The target is a transcription regulator PadR C-terminal domain-containing protein from Halomonas.

Target sequence: MFAKFFAWERWPEQARREELTAFREQLKERLTTYAAIEREWFSDPQALTPAQRAPWHTLRLGQRLTETWVEWVEEVMEED

Starting nanobody, numbered sequentially along the chain: QVQLVESGGGLVQAGGSLRLSCAASGSIVKLNQMGWYRQAPGKQRDFLAVIYSVGATNYADSVKGRFTISRDNAKNTAYLQMNSLKVEDTAVYYCAARTLRQPGWAYWGQGTQVTVSS

Predicted starting complex, target first:
């Protein structure tokens, strides 16, 4: 993704939009999966076992990163 | 610091539709997730749907295809469109919300009654 972006102005506009759209939908599907995992395995964060803590923090980091990526893709698409 | 107020509940015949709204007020922070739960008498509160601020969603299997969650970020409002309602959908429906920094659902509405008659 990042390497492609450095040459962004050389891409046809339609190819740029197709790539960003596909990435956004992949990221949104990731968020859907993260929500399902959180509900299944971490439904009560006040009562997490010691074995659950590191995986839970990893999941929450993934959610934060993935939301930020969706916001970035949408911002770039609006500039086009 | 954030108050959630549900509206749109009521009595509806089986097969009918109803749209619930959840308006968040007093919030100056981004509510990264908003969701809907329901609780029938004598039962635990059941998850129905969640929506991220960026529009990604997840649904409980029991309502997938019949219920649709949406949100309007400018209004800090989430919606639950409920179609093909069944008598077993009768419950109090609760809205919930949180930021990414909050480990669980930090804010809950008072609930709105939905009654589906046959």
């Amino acid at each position: 993704m990042f390497a492609k972006f450095f040459a962004w102005e050389r891409w046809p506009e339609q190819a740029r939009r197709e790539e960003l759209t596909a990435f956004r939908e992949q990221l949104k599907e990731r968020l859907t999966t993260y929500a399902a995992i959180e509900r299944e395995w971490f439904s009560d964060p006040q009562a997490l076992t010691p074995a659950q803590r590191a995986p839970w923090h990893t999941l929450r980091l993934g959610q934060r990163l993935t939301e930020t990526w969706v916001e970035w893709v949408e911002e770039v698409m609006e500039e086009d | 610091q954030v108050q959630l107020v549900e509206s749109g509940g009521g009595l509806v015949q089986a097969g009918g539709s109803l749209r619930l709204s959840c308006a968040a007020s007093g919030s100056i922070v981004k509510l990264n997730q908003m969701g809907w739960y329901r609780q029938a008498p004598g039962k635990q509160r059941d998850f129905l749907a969640v929506i991220y601020s960026v529009g990604a969603t997840n649904y409980a299997d029991s309502v997938k295809g019949r219920f649709t969650i949406s949100r309007d970020n400018a209004k800090n409002t989430a919606y639950l469109q409920m179609n093909s309602l069944k008598v077993e959908d009768t419950a109090v429906y609760y809205c919930a919300a949180r930021t990414l920094r909050q480990p669980g659902w930090a804010y809950w509405g008072q609930g709105t009654q939905v009654t589906v008659s046959s």

All structures here are modeled, and every verdict on binding is a prediction drawn from those models, with nothing measured.

## Design 1: Q33

Q33→G, in the binder's CDR1, is predicted to be strongly deleterious, so the starting sequence remains the template, the best design so far. Q33 only grazes the target's E38 and Q63, yet with glycine the nanobody cannot be placed reliably. Such light contacts do not explain the loss; the side chain may help shape the binding surface.

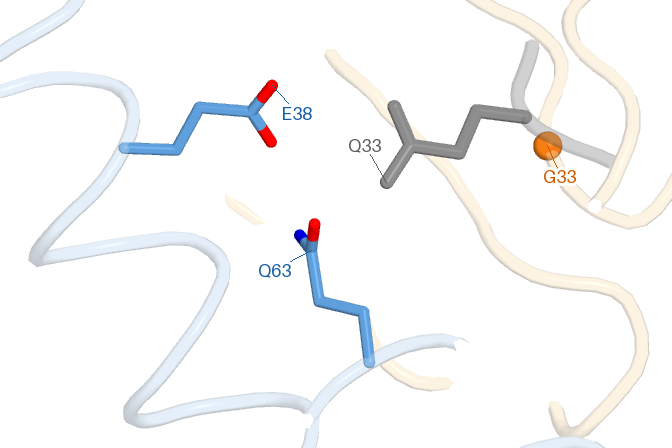
Q33→G near the target's E38 and Q63, with the old side chain gray, the new one orange and target residues blue. Each close-up shows one of several predicted models, with close polar atoms joined by dashes; a bond that most other predictions lack is treated as absent in the text.

## Design 2: Y52

With Y52→V in CDR2, predicted affinity is far lower, and the template stays. The tyrosine lies against the target's L31, A35 and E67, and hydrogen-bonds to Q63 and the backbone of L31. The variant has no dependable pose, plausibly because valine has neither the ring's reach nor its hydroxyl.

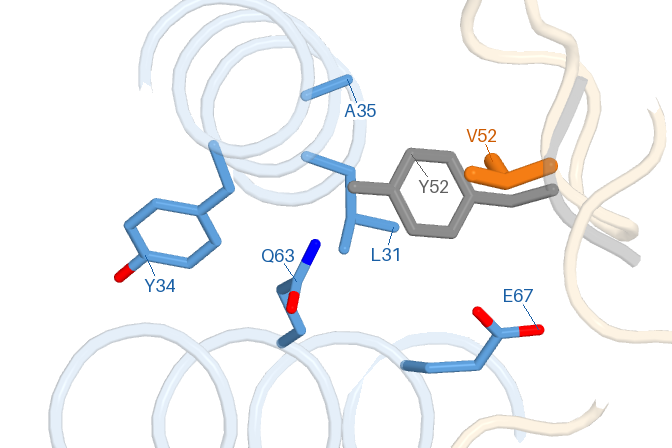
Y52→V among the target's L31, Y34, A35, Q63 and E67.

## Design 3: Y52 and Y59

Y52→R with Y59→R, both in CDR2, scores far below the template and is dropped. No convincing complex forms. Arginine is long and can donate hydrogen bonds, but is probably a poor replacement for a ring resting on the target's L31 and A35. The binder's Y59 only brushes the target's R39, although a positive charge there could add to the damage.

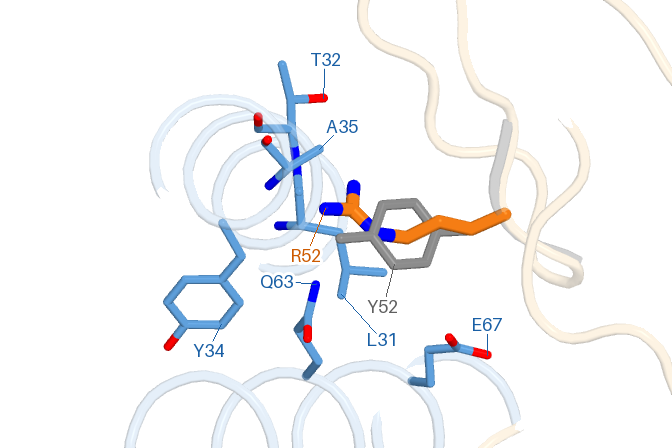
Y52→R laid onto the template's pose, beside the target's L31, A35, Q63 and E67.

## Design 4: Y52 and R101

Combining Y52→K with R101→K in CDR3 is expected to give a much weaker binder, and the template is unchanged. The binder's R101 sits near the like-charged R64 of the target, and lysine preserves that charge. With the pose uncertain, the lost tyrosine contacts are the likelier culprit, since removing Y52 is enough on its own in design 2.

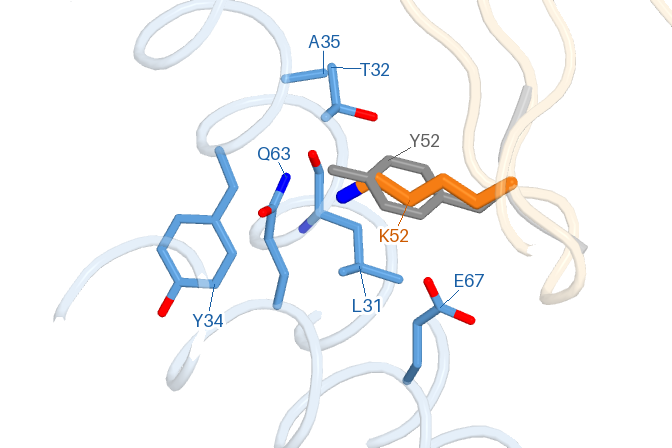
Y52→K superimposed on the template's pose, with the target's L31, A35, Q63 and E67.

## Design 5: S53

S53→G, in CDR2, is predicted to be neutral and is not adopted. The serine hydrogen-bonds to the target's E67, whereas glycine makes only glancing contact. That bond seems to be worth little, perhaps because the binder's N32 and Y52 also engage E67 in the template.

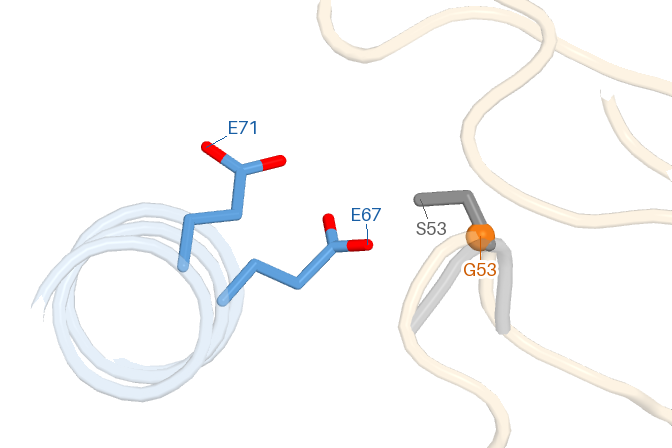
S53→G beside the target's E67 and E71.

## Design 6: Q33 and P103

The pair Q33→V and P103→G is far inferior by the score and is discarded. In the template, P103 of CDR3 rests against the target's P45 and W56, a natural match of nonpolar rings. Glycine would give up that surface and loosen the loop. However, the variant cannot be placed with confidence and Q33 is already sensitive to change, so the proline's share is unknown.

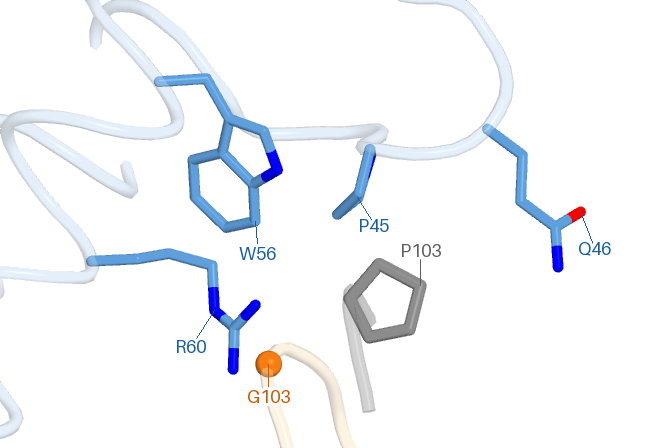
P103→G with the target's P45, Q46, W56 and R60.

## Design 7: S53

S53→N leaves predicted affinity about where it was, and the template keeps its serine. Asparagine skims the target's E67 and E71 without reproducing the hydrogen bond to E67. Since removing and enlarging the side chain give the same result, this position appears to contribute little.

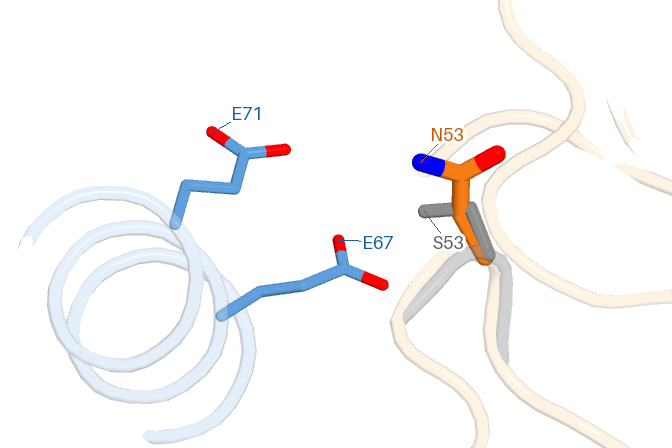
S53→N next to the target's E67 and E71.

## Design 8: Q33 and Y59

Q33→R together with Y59→K is predicted to be highly deleterious and is not kept. Arginine might seem a good partner for the target's nearby E38, but no reliable pose emerges. Small, branched and charged replacements for Q33 have all accompanied large losses, which suggests a specific need for glutamine. A lysine near the target's R39 could also be unfavorable.

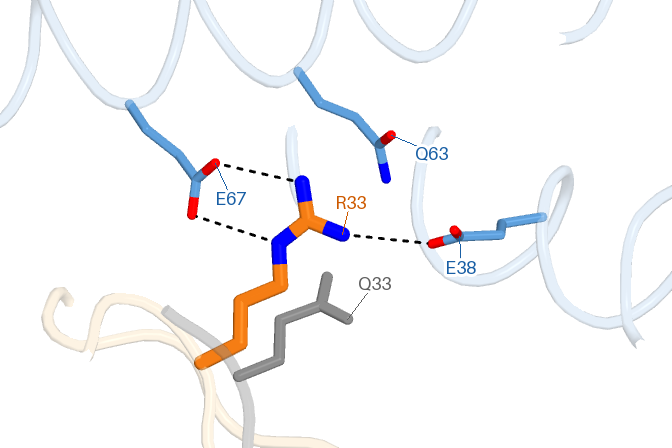
Q33→R near the target's E38, Q63 and E67.

## Design 9: Y52 and N58

Y52→V plus N58→T scores well below the template, by a large margin, and is set aside. N58, in CDR2, lies over the target's A35 and A36 and hydrogen-bonds to R39. The variant has no trustworthy pose, just as with Y52→V alone, so threonine evidently offers no rescue, and its own effect cannot be read.

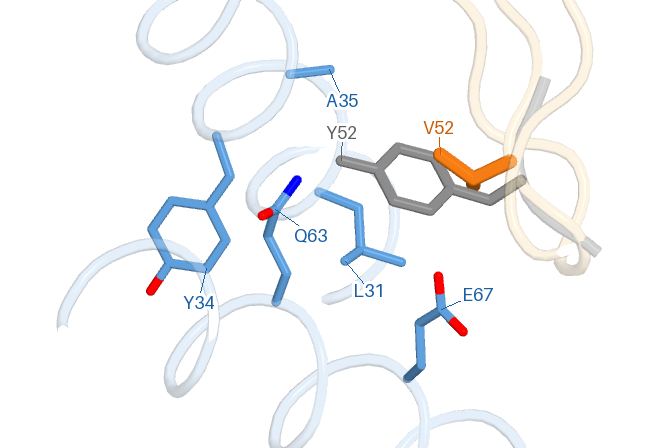
Y52→V facing the target's L31, Y34, A35, Q63 and E67.

## Design 10: S53 and Q102

S53→A with Q102→D is expected to be a stronger binder and becomes the template. Alanine gives up the serine's hydrogen bond to the target's E67. In CDR3, residue 102 hydrogen-bonds through its backbone to the target's R60 both before and after, so no new contact explains the gain. A negative charge may suit the region around the target's R60 and R64, and earlier changes at 53 were neutral, but neither substitution is tested alone.

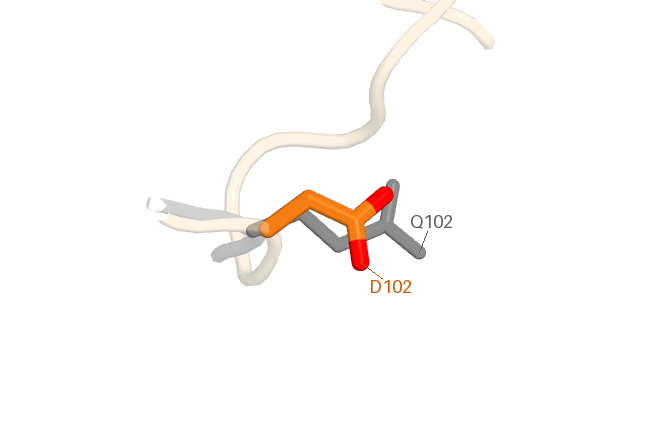
Q102→D, with no target residue close enough to be drawn.

## Design 11: K30 and Y59

Predicted affinity is lower with K30→D and Y59→K, so design 10 remains the template. K30, in CDR1, forms a salt bridge with the target's E71. Aspartate makes no lasting contact and would be expected to repel that glutamate. Lysine at 59 loses the tyrosine's faint contact with the target's R39, and the backbone hydrogen bond from the binder's L100 to the target's R64 also disappears. The broken salt bridge is a plausible cause, though not an isolated one.

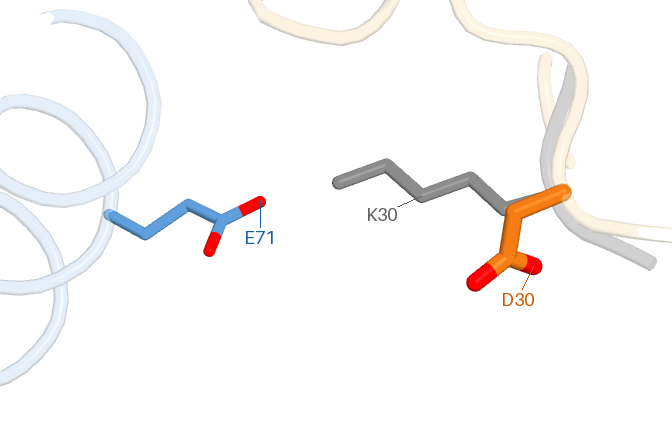
K30→D opposite the target's E71.

## Design 12: L100

L100→Q, in CDR3, is predicted to be beneficial and is carried forward in the new template. Like leucine, glutamine lies along the target's R64 and keeps the backbone hydrogen bonds to R60 and R64. It also adds a hydrogen bond to the target's E67. A polar tip probably suits this charged stretch of helix better than a purely hydrocarbon side chain.

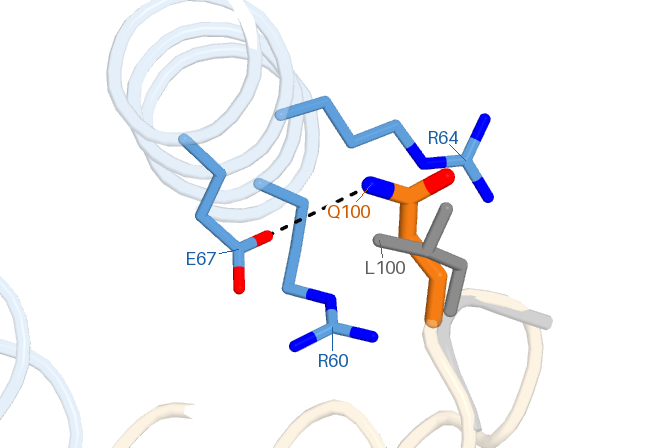
L100→Q with the target's R60, R64 and E67.

## Design 13: A56 and T57

A56→E and T57→I together are far inferior by the score, leaving the template as it is. In CDR2, A56 fits against the target's K28 and L31, while the backbone of T57 hydrogen-bonds to the target's T32. The variant cannot be docked convincingly. Glutamate might pair with K28, but may be too large and polar for so close an approach to L31; the isoleucine could equally be responsible.

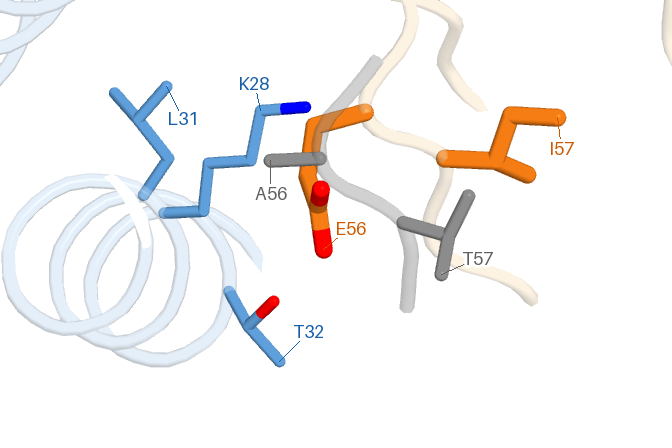
A56→E and T57→I against the target's K28, L31 and T32.

## Design 14: N32 and R98

The design carrying N32→Y and R98→G is expected to be a far weaker binder and is dropped. In this template, N32 of CDR1 makes only slight contact with the target's E67. R98 of CDR3 forms a salt bridge with the target's E38, despite lying near the target's R60. Either losing that bridge or crowding in a tyrosine could account for the absence of a reliable pose.

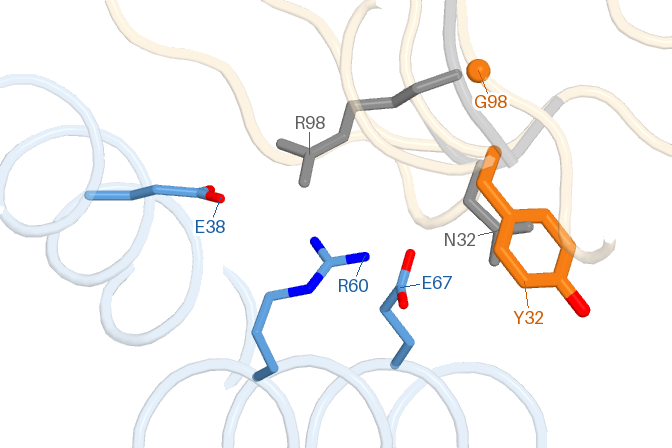
N32→Y and R98→G laid onto the template's pose, with the target's E38, R60 and E67.

## Design 15: N58 and Y59

N58→Y with Y59→D scores above the template and replaces it. Tyrosine at 58 trades the asparagine's hydrogen bond to the target's R39 for broader packing across the target's T32, A35, A36 and R39. Aspartate at 59 has no persistent contact. Elsewhere, the binder's N32 regains a hydrogen bond to E67, and Y52 gains one to the backbone of A35.

The small alanines plausibly leave room for a flat ring on the helix, though the added negative charge near R39 may also help, and the effects cannot be separated.

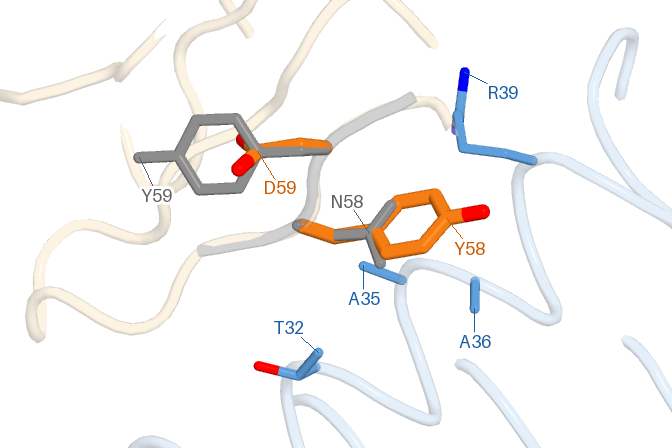
N58→Y and Y59→D by the target's T32, A35, A36 and R39.

## Design 16: N32 and Y52

N32→G combined with Y52→K gives a much lower predicted affinity and is not retained. The binder loses the asparagine that bonds to the target's E67, along with the tyrosine that engages L31, A35, Q63 and E67, and its placement becomes uncertain. This fits the apparent need for Y52 but says little about N32 itself.

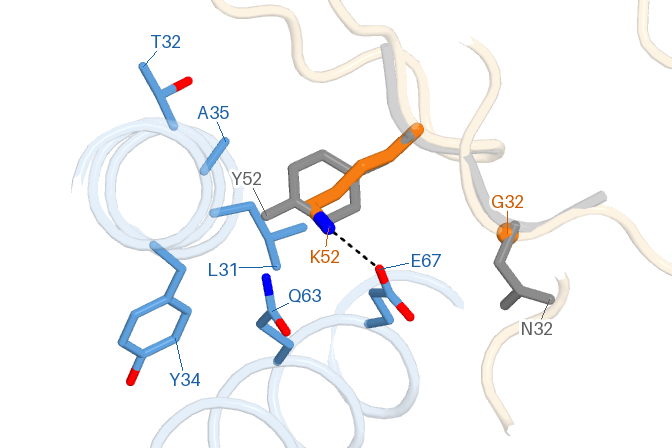
Y52→K and N32→G around the target's L31, A35, Q63 and E67.

## Design 17: R98 and G104

R98→M with G104→D is predicted to be strongly deleterious, and the template stands. Here the complex can still be modeled. Methionine settles against the target's W56 and R60, but the salt bridge to E38 is gone. In CDR3, G104 had just grazed the target's P45; aspartate instead hydrogen-bonds to W56, while the binder's P103 loses its packing with that tryptophan. The new contacts apparently fail to make up for the lost ones.

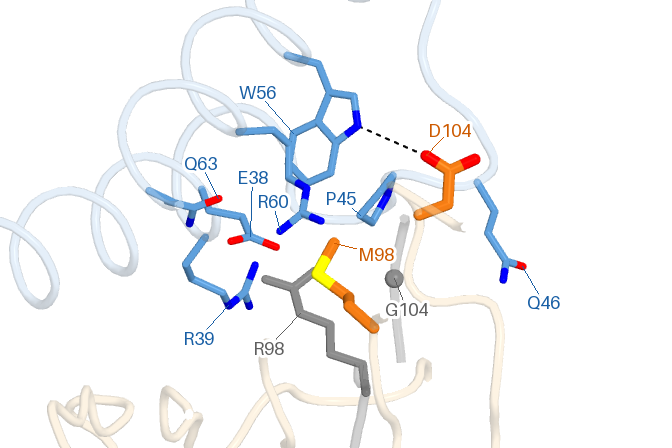
R98→M and G104→D near the target's E38, P45, W56 and R60.

## Design 18: R98

R98→G alone scores far below the template and is discarded. Without the arginine, no credible pose is found, so this substitution could suffice to explain design 14. Since the design with methionine also fares badly, the salt bridge to the target's E38 likely outweighs any repulsion from the target's R60.

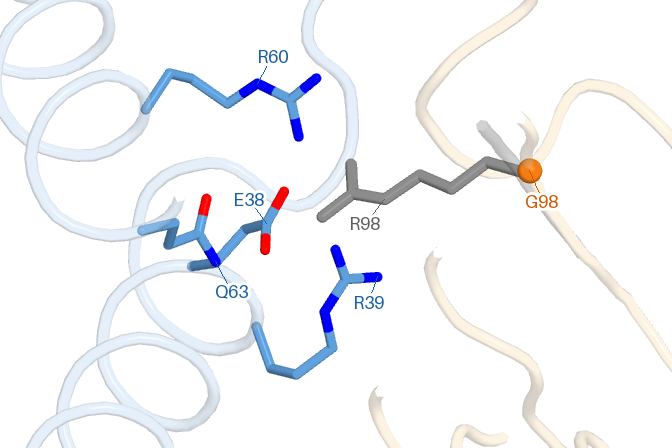
R98→G superimposed on the template's pose, with the target's E38, R39, R60 and Q63.

## Design 19: V54 and D102

V54→Q with D102→W is inferior by the score and is not adopted. V54, in CDR2, nestles against the target's V70 and E71 and makes a backbone hydrogen bond to K28. Glutamine lacks that bond, instead contacting E67 and V70 and hydrogen-bonding to E71. Tryptophan at 102 exchanges the backbone bond to the target's R60 for packing with W56 and H57. The binder's Q100 picks up a bond to the target's E67 but loses its backbone bond to R64. The lost backbone interactions may matter more than the added surface, though either substitution could be at fault.

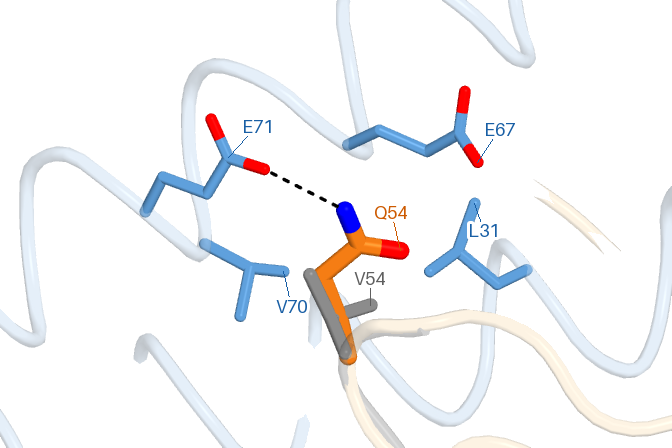
V54→Q among the target's L31, E67, V70 and E71.

## What the target favors

The best design overall is design 15, which carries S53→A, N58→Y, Y59→D, L100→Q and Q102→D. It scores far above the starting nanobody, and its interface is modeled with confidence.

Final sequence: QVQLVESGGGLVQAGGSLRLSCAASGSIVKLNQMGWYRQAPGKQRDFLAVIYAVGATYDADSVKGRFTISRDNAKNTAYLQMNSLKVEDTAVYYCAARTQRDPGWAYWGQGTQVTVSS

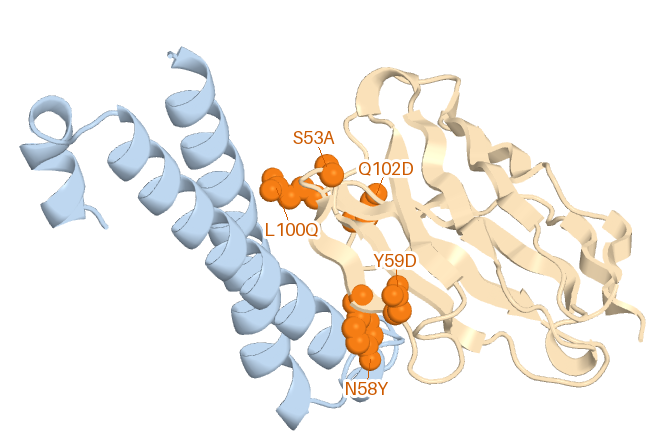
The final complex, with the target pale blue, the binder pale orange and side chains that differ from the start as orange spheres.

The predictions favor a binder that lays aromatic rings on the target's helix around L31 and A35 and matches the charges nearby. The clearest requirements are tyrosine at 52, which combines packing with hydrogen bonds, arginine at 98 to pair with the target's E38, and glutamine at 33, whose role the contacts leave unexplained.

Glutamine is favored over leucine at 100, although its hydrogen bond to the target's E67 does not persist in the final model. Tyrosine at 58 and aspartates at 59 and 102 belong to the improved designs, but are tested only in pairs. Position 53 tolerates glycine, alanine, serine or asparagine.

On the weaker evidence of paired substitutions, the predictions also favor keeping the binder's K30 opposite the target's E71, compact V54 and A56 against the helices, and P103 against P45 and W56. The framework's Y37 and F47 meet the target's R39 but are never varied. The changes to avoid are replacing Q33, Y52 or R98 and, more tentatively, putting a positive charge at 59, a negative one at 30, or larger side chains where the binder's backbone bonds closely to the target.